Target: 50S ribosomal protein L18e, archaeal, possibly one domain of it: MKEKKENKNSKSAFWERAFSLLQKPRRSKKGMNLSRLSSITKEGDTVLVTDKLLGSGKMTHKLTIACDRFSASASALLKKAGCKVQSIAQLRKENPKGTGVMLVK
Starting antibody, heavy then light variable domain, each numbered sequentially: VH: QVQLQQPGAELVKPGTSMKLSCKASGYTSTYTQLHWVKQRPGQGLEWIGMILTQIEMGKYNENFKSKATLTVDKSSSTAYMQFSSLTSEDSAVYYCVRQDLDRGYYPPNELYWGQGTTLTVSS VL: DIVLTQSPASLAVSLGQRATISCRASESLIKRGDDLLHWYQQKPGQPPKLLIFRASNRASGIPVRFSGSGSRTDFTLTINPVEADDVATYYCHQTRSDPQTFGSGTKLEIK

Folding the sequences together gives this model.
């Protein structure tokens, strides 16, 4: 195992991009509706959503979704579609390099 | 209104490791940038780094990467800065600074400063 | 690292007069159309207090006698008129690039 410094400061291009998007001011964030999310993803994808998920539209397939902000209607529709939902922090703990995760803004 | 609670003073011996705390109260959010700033008399203000609480990922000023580690305990709304091996050069006032990202818009006027912890490292 | 050069280091101004504090950045502080330069007031034993954000916007509760101007690399904090409560050290602060950096400060005193 490499030194503590390398582990504490290891870089992941995915998480650096996610960090940048998550720290943006709310005035620059518009929300992500479920139809758009569905249109850019495929069955079984793991996605990180950096914006609020809005309950407009429909989710047409199963995803694993890391997101911290949902409207109540979005949460219900994602559950109905069979999506797995988890926090962004939990995704980072499980996948520190971000391998195979799609970043959706 | 968010208030940040920091211990007022800490006195420690050189070579020890310790953790400074910054506890938020009054209003809590999971979407927070938490920054740490060092101030020595006569040397002005230095940005140590920040942690984005959503993903518990820190970014550091290069001058502090080997000295400080930033963490957060979301269950207690407390951020920590862990020092490695203190020296007299670490004697300073340390501020935590919180910016909540979920307040509807972004301006710096949403910044909340702790009162600071005066750290004295003395043999 | 972006260097912020404040001038003067100290300033003595009569009550009722204008105080002008300069901050010059080693690189442009513009990002996405905003000047990411901020001004703080600090009194002894207190944390810094935000006065001006993004070059020219007064923070909540800050009197109109505090104003900020400038863009890109050259910025000014103006206090007009100066009151006794304004005795403090003033810092500029940039958030354009990591690491965030501060000016060395300007101490304001009353003549």
């Amino acid at each position: 195992m490499k030194e503590k410094k390398e582990n504490k400061n290891s870089k992941s291009a995915f998480w650096e991009r996610a960090f940048s998007l998550l720290q943006k001011p709310r005035r620059s964030k518009k929300g992500m509706n479920l139809s758009r999310l569905s249109s850019i993803t495929k069955e079984g994808d793991t996605v990180l959503v950096t914006d609020k998920l809005l309950g407009s539209g429909k989710m047409t397939h199963k995803l694993t979704i890391a997101c911290d902000r949902f409207s109540a209607s979005a949460s219900a529709l994602l559950k109905k579609a069979g999506c797995k939902v988890q926090s962004i922090a939990q995704l980072r703990k499980e996948n520190p390099k971000g391998t195979g995760v799609m970043l959706v803004k | 209104q968010v208030q940040l609670q920091q211990p007022g003073a800490e006195l420690v011996k050189p070579g020890t490791s310790m953790k400074l705390s910054c506890k938020a109260s009054g209003y809590t959010s999971t979407y927070t940038q938490l920054h740490w700033v060092k101030q020595r008399p006569g040397q002005g203000l230095e940005w140590i780094g920040m942690i984005l609480t959503q993903i518990e990922m820190g970014k550091y000023n290069e001058n502090f990467k080997s000295k400080a580690t930033l963490t957060v305990d979301k269950s207690s709304s407390t951020a920590y800065m862990q020092f490695s091996s203190l020296t007299s050069e670490d004697s300073a006032v340390y501020y935590c600074v919180r910016q909540d990202l979920d307040r509807g818009y972004y301006p710096p006027n949403e910044l909340y400063w702790g009162q600071g912890t005066t750290l004295t490292v003395s043999s | 690292d972006i260097v912020l050069t404040q001038s003067p280091a100290s300033l003595a101004v009569s009550l009722g007069q204008r105080a002008t504090i300069s901050c010059r950045a080693s690189e442009s502080l513009i990002k996405r159309g905003d000047d990411l330069l901020h001004w703080y007031q600090q009194k002894p034993g207190q944390p810094p207090k935000l006065l001006i954000f993004r070059a020219s916007n007064r923070a909540s509760g800050i009197p109109v006698r505090f104003s900020g101007s400038g863009s890109r690399t050259d910025f000014t904090l103006t206090i007009n008129p100066v009151e006794a409560d304004d005795v403090a050290t003033y810092y500029c602060h940039q958030t354009r690039s990591d690491p965030q950096t501060f000016g060395s400060g300007t101490k304001l005193e009353i003549k």
Every structure here, and every gain, loss or neutral result, is a computed estimate and not a measurement.

The first candidate carried two mutations in CDR-H1, heavy T30N and heavy T32I. Neither threonine had a steady contact with the target. Together, the mutations probably improved binding, by a plain margin in the prediction, and both were kept in the current lead. Asn30 and Ile32 made no steady contact either. Heavy Gln54 now packed on the target's Asp68, and the backbone of heavy Leu101 hydrogen-bonded with that of the target's Arg26, while heavy Thr69 lost its packing on Lys8. The contacts do not show how the mutations led to the gain.

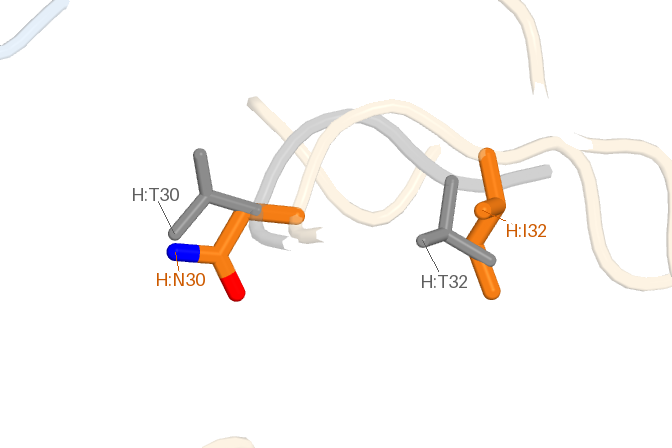
Heavy T30N and T32I, with the old side chains in gray and the new ones in orange; no target residue, which would be blue, lies close enough to be drawn. Only one of the repeated predictions is pictured each time, with dashes for its possible hydrogen bonds; the description keeps to bonds found in a majority of the models.

The next candidate combined heavy L52F in CDR-H2 with heavy L101F in CDR-H3. Leu52 packed on the target's Phe19, Leu22 and Gln23; Leu101 packed on Gln23 and kept its backbone bond with Arg26. Our model suggests that the pair strongly hinders recognition of the target, so the current lead stood. Neither phenylalanine could be placed with confidence. The larger aromatic rings may fit poorly where leucine had settled, though the two positions cannot be separated.

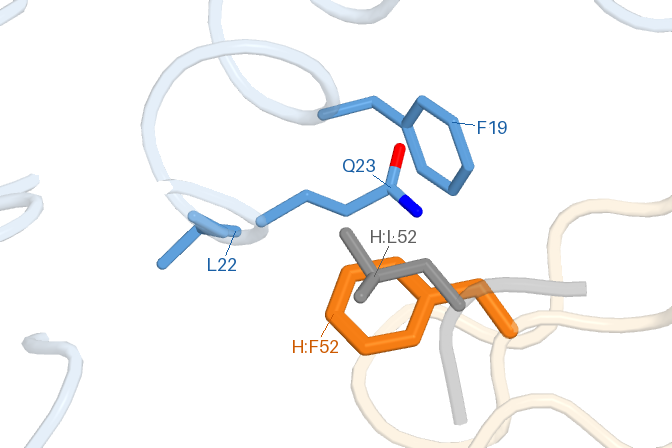
Heavy L52F beside the target's Phe19, Leu22 and Gln23.

Heavy L52V was then paired with heavy Y106Q in CDR-H3. Leu52 had the same three neighbors as before, and Tyr106 packed on the target's Pro25. As a result of the two mutations, predicted affinity decreased sharply, and the candidate was dropped. The model gave no reliable placement for either new residue. Valine is smaller than leucine and glutamine lacks tyrosine's ring, so lost packing is a likely cause at one site or both.

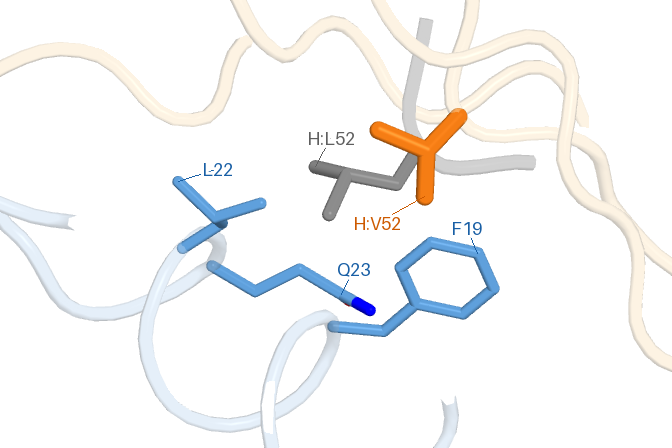
Heavy L52V beside the target's Phe19, Leu22 and Gln23.

Another candidate joined heavy Q33Y in CDR-H1 to heavy D102H in CDR-H3. Gln33 made only faint contact with the target's Gln23, while Asp102 packed on Arg26. Here's what the pair was predicted to do to this binder: it lowered affinity by a large margin. The current lead was unchanged. With the new side chains left unresolved, the contacts offer little explanation; tyrosine may simply be too bulky beside Gln23.

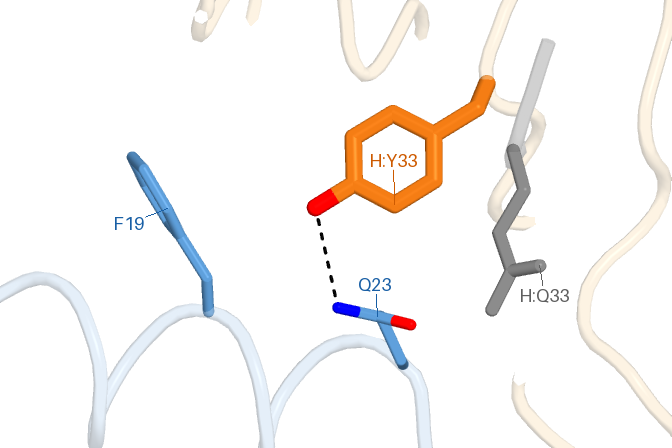
Heavy Q33Y near the target's Phe19 and Gln23.

Heavy Y31R in CDR-H1 came with heavy R103D in CDR-H3. Tyr31 packed on the target's Arg26 and Arg69 and hydrogen-bonded to the backbone of Asp68; Arg103 only grazed Arg27. The pair probably improved binding, and by a large predicted margin, so both mutations entered the current lead. Arg31 formed a salt bridge with Asp68 and hydrogen bonds to the backbone of Leu22 and Lys24, despite sitting near the like-charged Lys29. Asp103 made no steady contact. Opposite charges at Asp68 may have helped, as may removing a positive charge near Arg27; the pair does not say which mattered more.

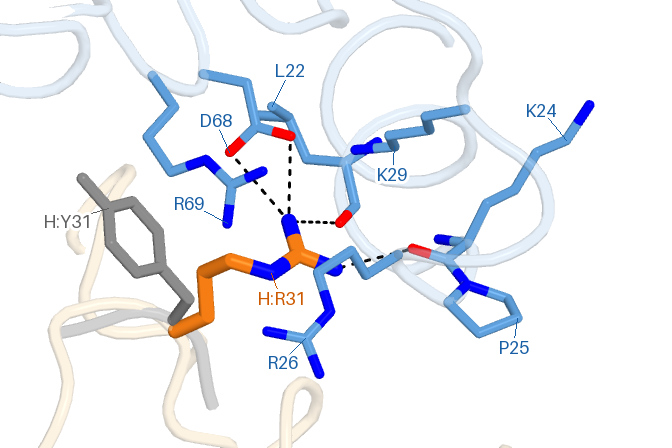
Heavy Y31R among the target's Leu22, Lys24, Pro25, Arg26, Lys29, Asp68 and Arg69.

In CDR-H2, heavy Q54V was tried with heavy G58A. Gln54 hydrogen-bonded to the target's Asp68 and, through its backbone, with that of Ala89; Gly58 lightly brushed Glu6. Our model suggests that the pair enhances recognition of the target, a plain gain, and the current lead took on both. Val54 packed on Leu22 and Asp68 and kept the backbone bond with Ala89, while Ala58 had no steady contact. Nonpolar packing on Leu22 may have outweighed the lost side-chain hydrogen bond.

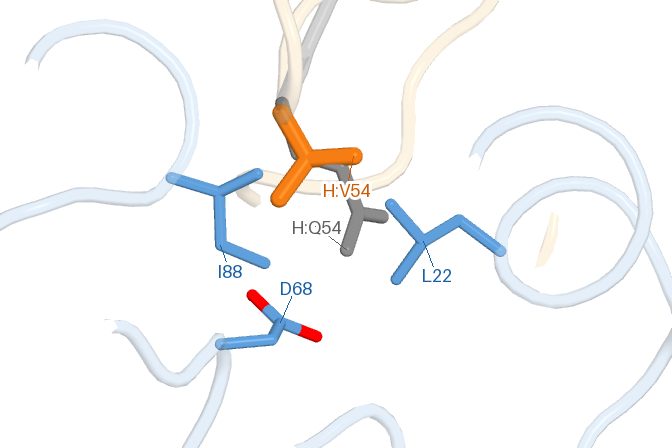
Heavy Q54V beside the target's Leu22, Asp68 and Ile88.

The same loop then received heavy V54Y and heavy I55M. Val54 had the contacts just described, and Ile55 packed on the target's Trp15, Phe19, Leu22, Ile88 and Arg92. As a result of these mutations, predicted affinity decreased greatly, and the current lead was retained. Neither Tyr54 nor Met55 had a trustworthy position. The bulk of tyrosine may have been hard to accommodate, but methionine's share is unknown.

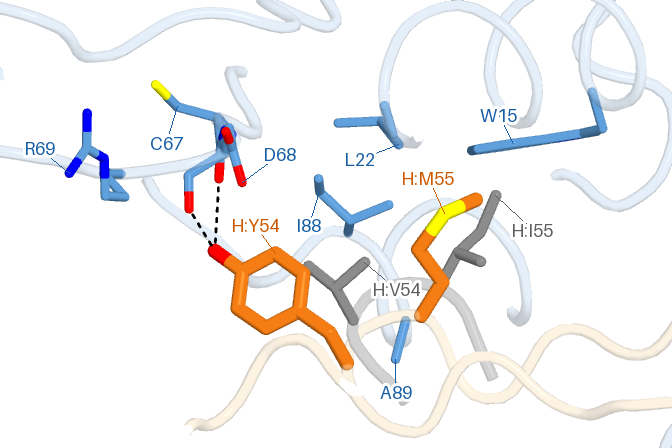
Heavy V54Y and I55M near the target's Trp15, Leu22, Cys67, Asp68, Arg69, Ile88 and Ala89.

Heavy L52V returned, now alongside heavy I55T. Leu52 still packed on the target's Phe19, Leu22 and Gln23, and Ile55 on its five neighbors. Here's what the pair was predicted to do to this binder: it lowered affinity severely. Neither mutation was carried forward. The new contacts could not be read with confidence, but threonine is more polar than isoleucine and valine smaller than leucine, which would probably weaken nonpolar packing.

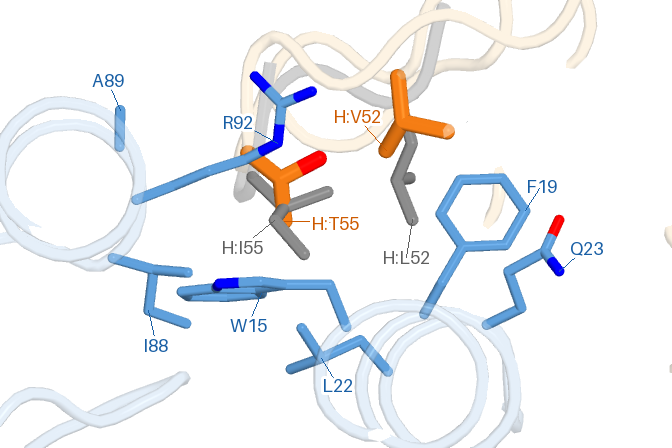
Heavy L52V and I55T near the target's Trp15, Phe19, Leu22, Gln23, Ile88, Ala89 and Arg92.

Heavy N30F in CDR-H1 was combined with heavy M57G in CDR-H2. Asn30 made slight contact with the target's Asp68; Met57 packed on Trp15, Glu16, Phe19 and Arg92. The pair probably impaired binding, by a plain predicted margin, and the current lead held its place. Phe30 found no steady contact, and Gly57 kept only traces of contact with Phe19 and Arg92. Heavy Lys59 also lost its salt bridge with Glu16, and heavy Arg31 its hydrogen bond to the backbone of Leu22. Glycine has no side chain to replace methionine's packing, a likely part of the loss.

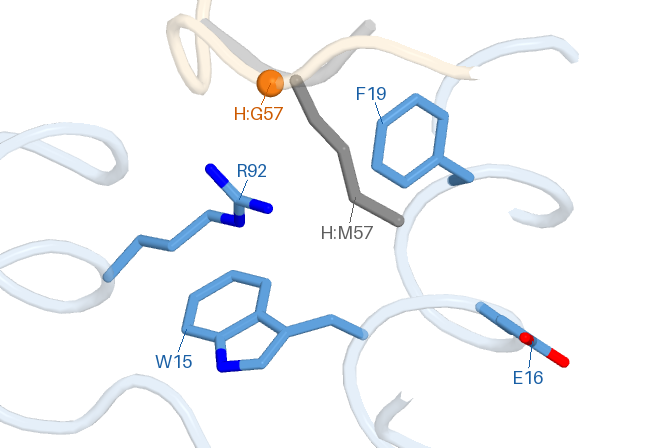
Heavy M57G beside the target's Trp15, Glu16, Phe19 and Arg92.

Heavy L52I was next, with heavy L101Q. Leu52 packed on the target's Phe19, Leu22 and Gln23, and Leu101 on Gln23. Our model suggests that the pair severely hinders recognition of the target; the current lead remained. Neither replacement settled into a dependable pose. Isoleucine is as greasy as leucine but differently shaped, so shape may matter at 52, although the polar Gln101 could also be responsible.

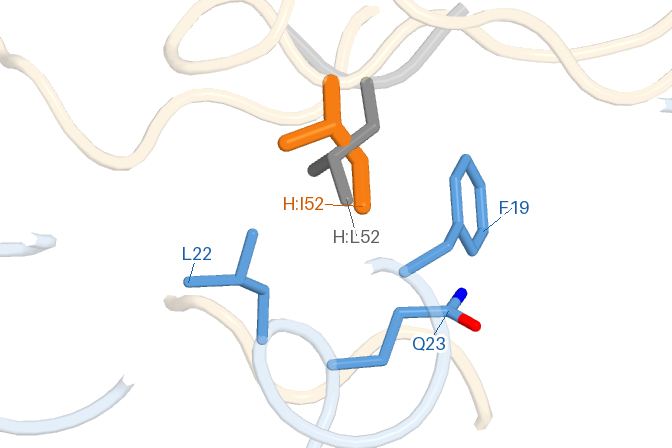
Heavy L52I beside the target's Phe19, Leu22 and Gln23.

One candidate changed both chains: heavy P107E in CDR-H3 and light A59E in CDR-L2. Neither original residue had a steady target contact. As a result of these mutations, predicted affinity held, and the current lead was not replaced. Both glutamates also lacked steady contacts, which fits a neutral result.

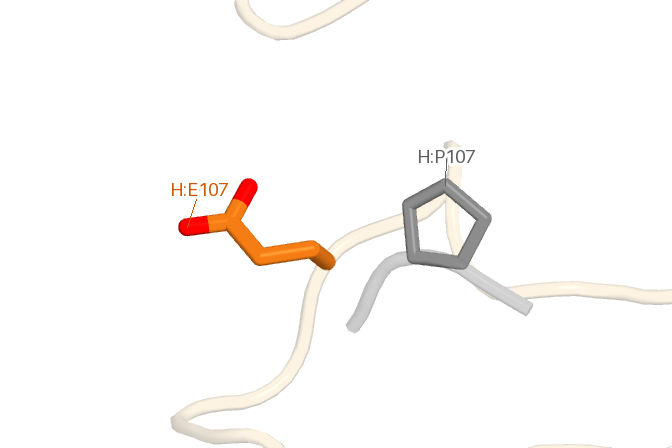
Heavy P107E, with the old binder laid onto the new pose and no target residue close enough to be drawn.

Heavy R31Y restored the original tyrosine, this time with heavy L101I. Arg31 packed on the target's Arg26 and Asp68 and hydrogen-bonded to the backbone of Leu22 and Lys24, with Arg26 a like charge nearby. Leu101 packed on Gln23. Here's what the pair was predicted to do to this binder: it kept affinity about unchanged, so the current lead stayed. Tyr31 packed on Arg69, and Ile101 still packed on Gln23. Arginine's extra contacts may be partly offset by its crowding against like charges.

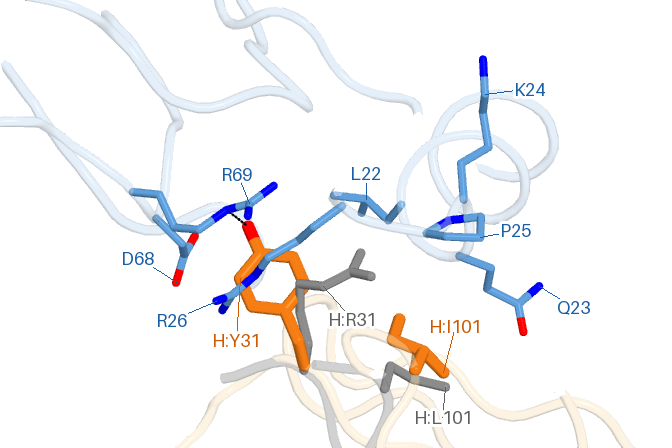
Heavy R31Y and L101I near the target's Leu22, Gln23, Lys24, Pro25, Arg26, Asp68 and Arg69.

Heavy R31G was tested with heavy M57D. Arg31 had the contacts just given, and Met57 packed on the target's Trp15, Glu16, Phe19 and Arg92. The pair probably impaired binding, with a large predicted loss, and was not adopted. Neither new residue was confidently located. Glycine removes a whole side chain, and aspartate puts a negative charge among nonpolar residues and near Glu16; either could contribute.

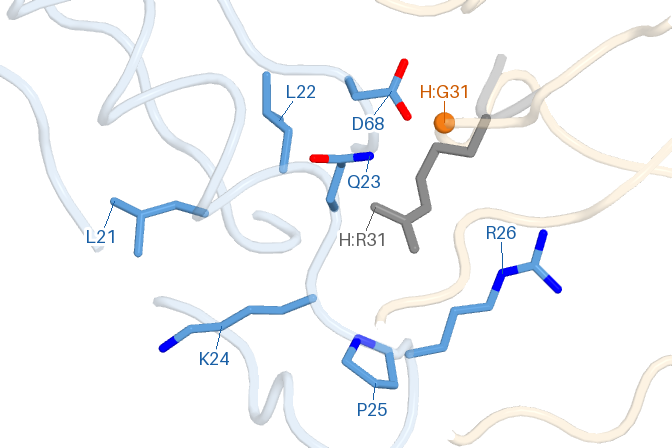
Heavy R31G near the target's Leu21, Leu22, Gln23, Lys24, Pro25, Arg26 and Asp68.

Two further CDR-H2 mutations, heavy V54M and heavy K59D, were made together. Val54 packed on the target's Leu22 and Asp68 and shared a backbone bond with Ala89; Lys59 formed a salt bridge with Glu16 and packed on Phe19. Our model suggests that the pair greatly hinders recognition of the target, and the current lead was kept. Met54 retained only Leu22, and Asp59 only Phe19. Heavy Met57 and Ala58 gained contacts with Lys11, but heavy Leu52 lost Leu22. Reversing the charge opposite Glu16 is a likely contributor.

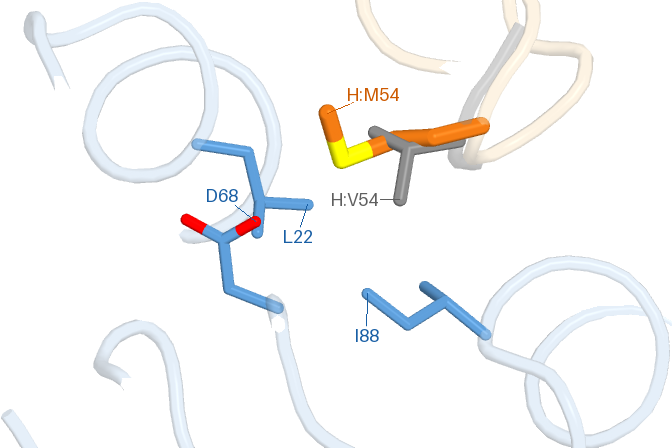
Heavy V54M beside the target's Leu22, Asp68 and Ile88.

In CDR-H3, heavy D102Y was joined by heavy D103E. Asp102 formed a salt bridge with the target's Arg26, while Asp103 had no steady contact. As a result of these mutations, predicted affinity increased plainly, and both became part of the current lead. Tyr102 touched Pro25 and Arg69 only lightly, but Glu103 packed on Arg69 and formed a salt bridge with it. Heavy Arg31 exchanged its hydrogen bond to the backbone of Leu22 for one to that of Thr50. The longer acidic side chain at 103 may have compensated for the charge lost at 102.

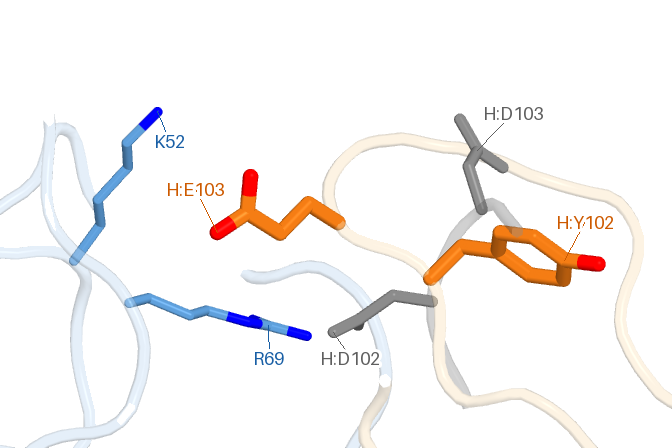
Heavy D102Y and D103E near the target's Lys52 and Arg69, with the old binder laid onto the new pose.

Heavy Q33R in CDR-H1 was paired with heavy L52Y in CDR-H2. Gln33 hydrogen-bonded to and packed on the target's Gln23; Leu52 packed on Phe19, Leu22 and Gln23. Here's what the pair was predicted to do to this binder: it lowered affinity by a large margin, leaving the current lead in place. Arg33 kept the hydrogen bond but not the packing. Tyr52 kept all three neighbors and added a hydrogen bond to the backbone of Leu22. Meanwhile, heavy Arg31 lost its salt bridge with Asp68. Another positive charge near a basic surface may have hurt, but the contacts do not settle it.

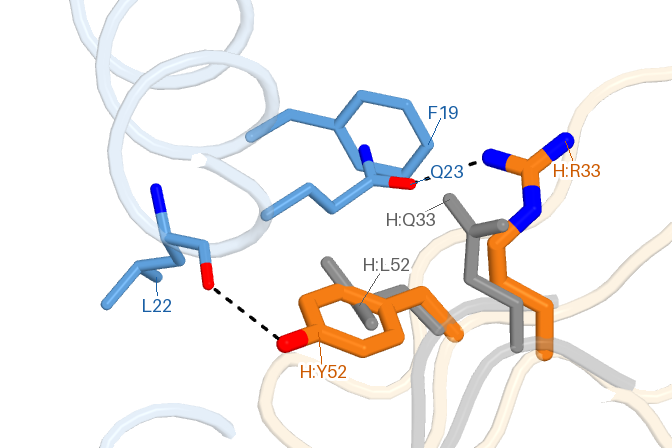
Heavy Q33R and L52Y beside the target's Phe19, Leu22 and Gln23.

The overall best was the candidate with Tyr102 and Glu103, predicted to bind far more strongly than the start. Its heavy-chain changes were T30N, Y31R, T32I, Q54V, G58A, D102Y and R103E; the light chain was unchanged: VH: QVQLQQPGAELVKPGTSMKLSCKASGYTSNRIQLHWVKQRPGQGLEWIGMILTVIEMAKYNENFKSKATLTVDKSSSTAYMQFSSLTSEDSAVYYCVRQDLYEGYYPPNELYWGQGTTLTVSS VL: DIVLTQSPASLAVSLGQRATISCRASESLIKRGDDLLHWYQQKPGQPPKLLIFRASNRASGIPVRFSGSGSRTDFTLTINPVEADDVATYYCHQTRSDPQTFGSGTKLEIK

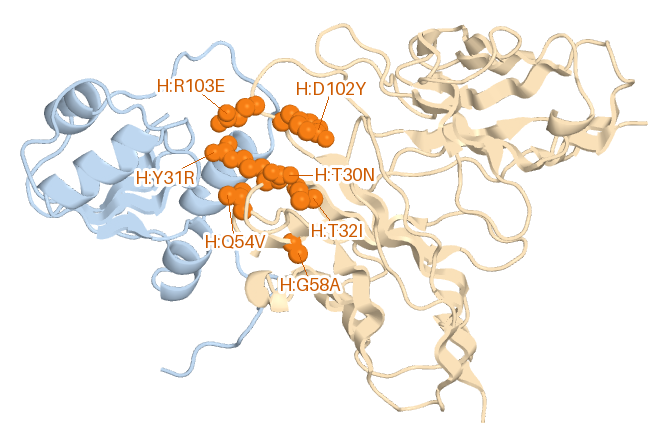
The whole complex, with the target in pale blue, the binder in pale orange and the side chains that differ from the start as orange spheres.

The predictions favor a binder that works mainly through its heavy chain, with CDR-H2 at the center. This target wants compact, nonpolar side chains against Trp15, Phe19, Leu22 and Ile88. Leucine at heavy 52 and isoleucine at 55 are the safest choices: every candidate that replaced either one lost heavily, though always with a second mutation. Valine suited 54, while tyrosine and methionine there appeared only in losing pairs. Methionine at 57 is worth keeping, since glycine and aspartate both came with losses, and lysine at 59 offers a fitting charge for Glu16.

Around that core, the target's many basic residues appear to favor acidity at heavy 103, where glutamate reached Arg69. Arginine at 31 can pair with Asp68, but tyrosine did about as well when tested with L101I, so the arginine is not clearly essential. Glutamine at 33 is best left alone, because tyrosine and arginine both came with large losses. At 101, a nonpolar residue of leucine's size seems sensible: isoleucine was tolerated in a neutral pair, while phenylalanine and glutamine appeared in losing ones. What to avoid is bulk or polarity forced into the CDR-H2 core, a negative charge facing Glu16, and added positive charge near the basic loops.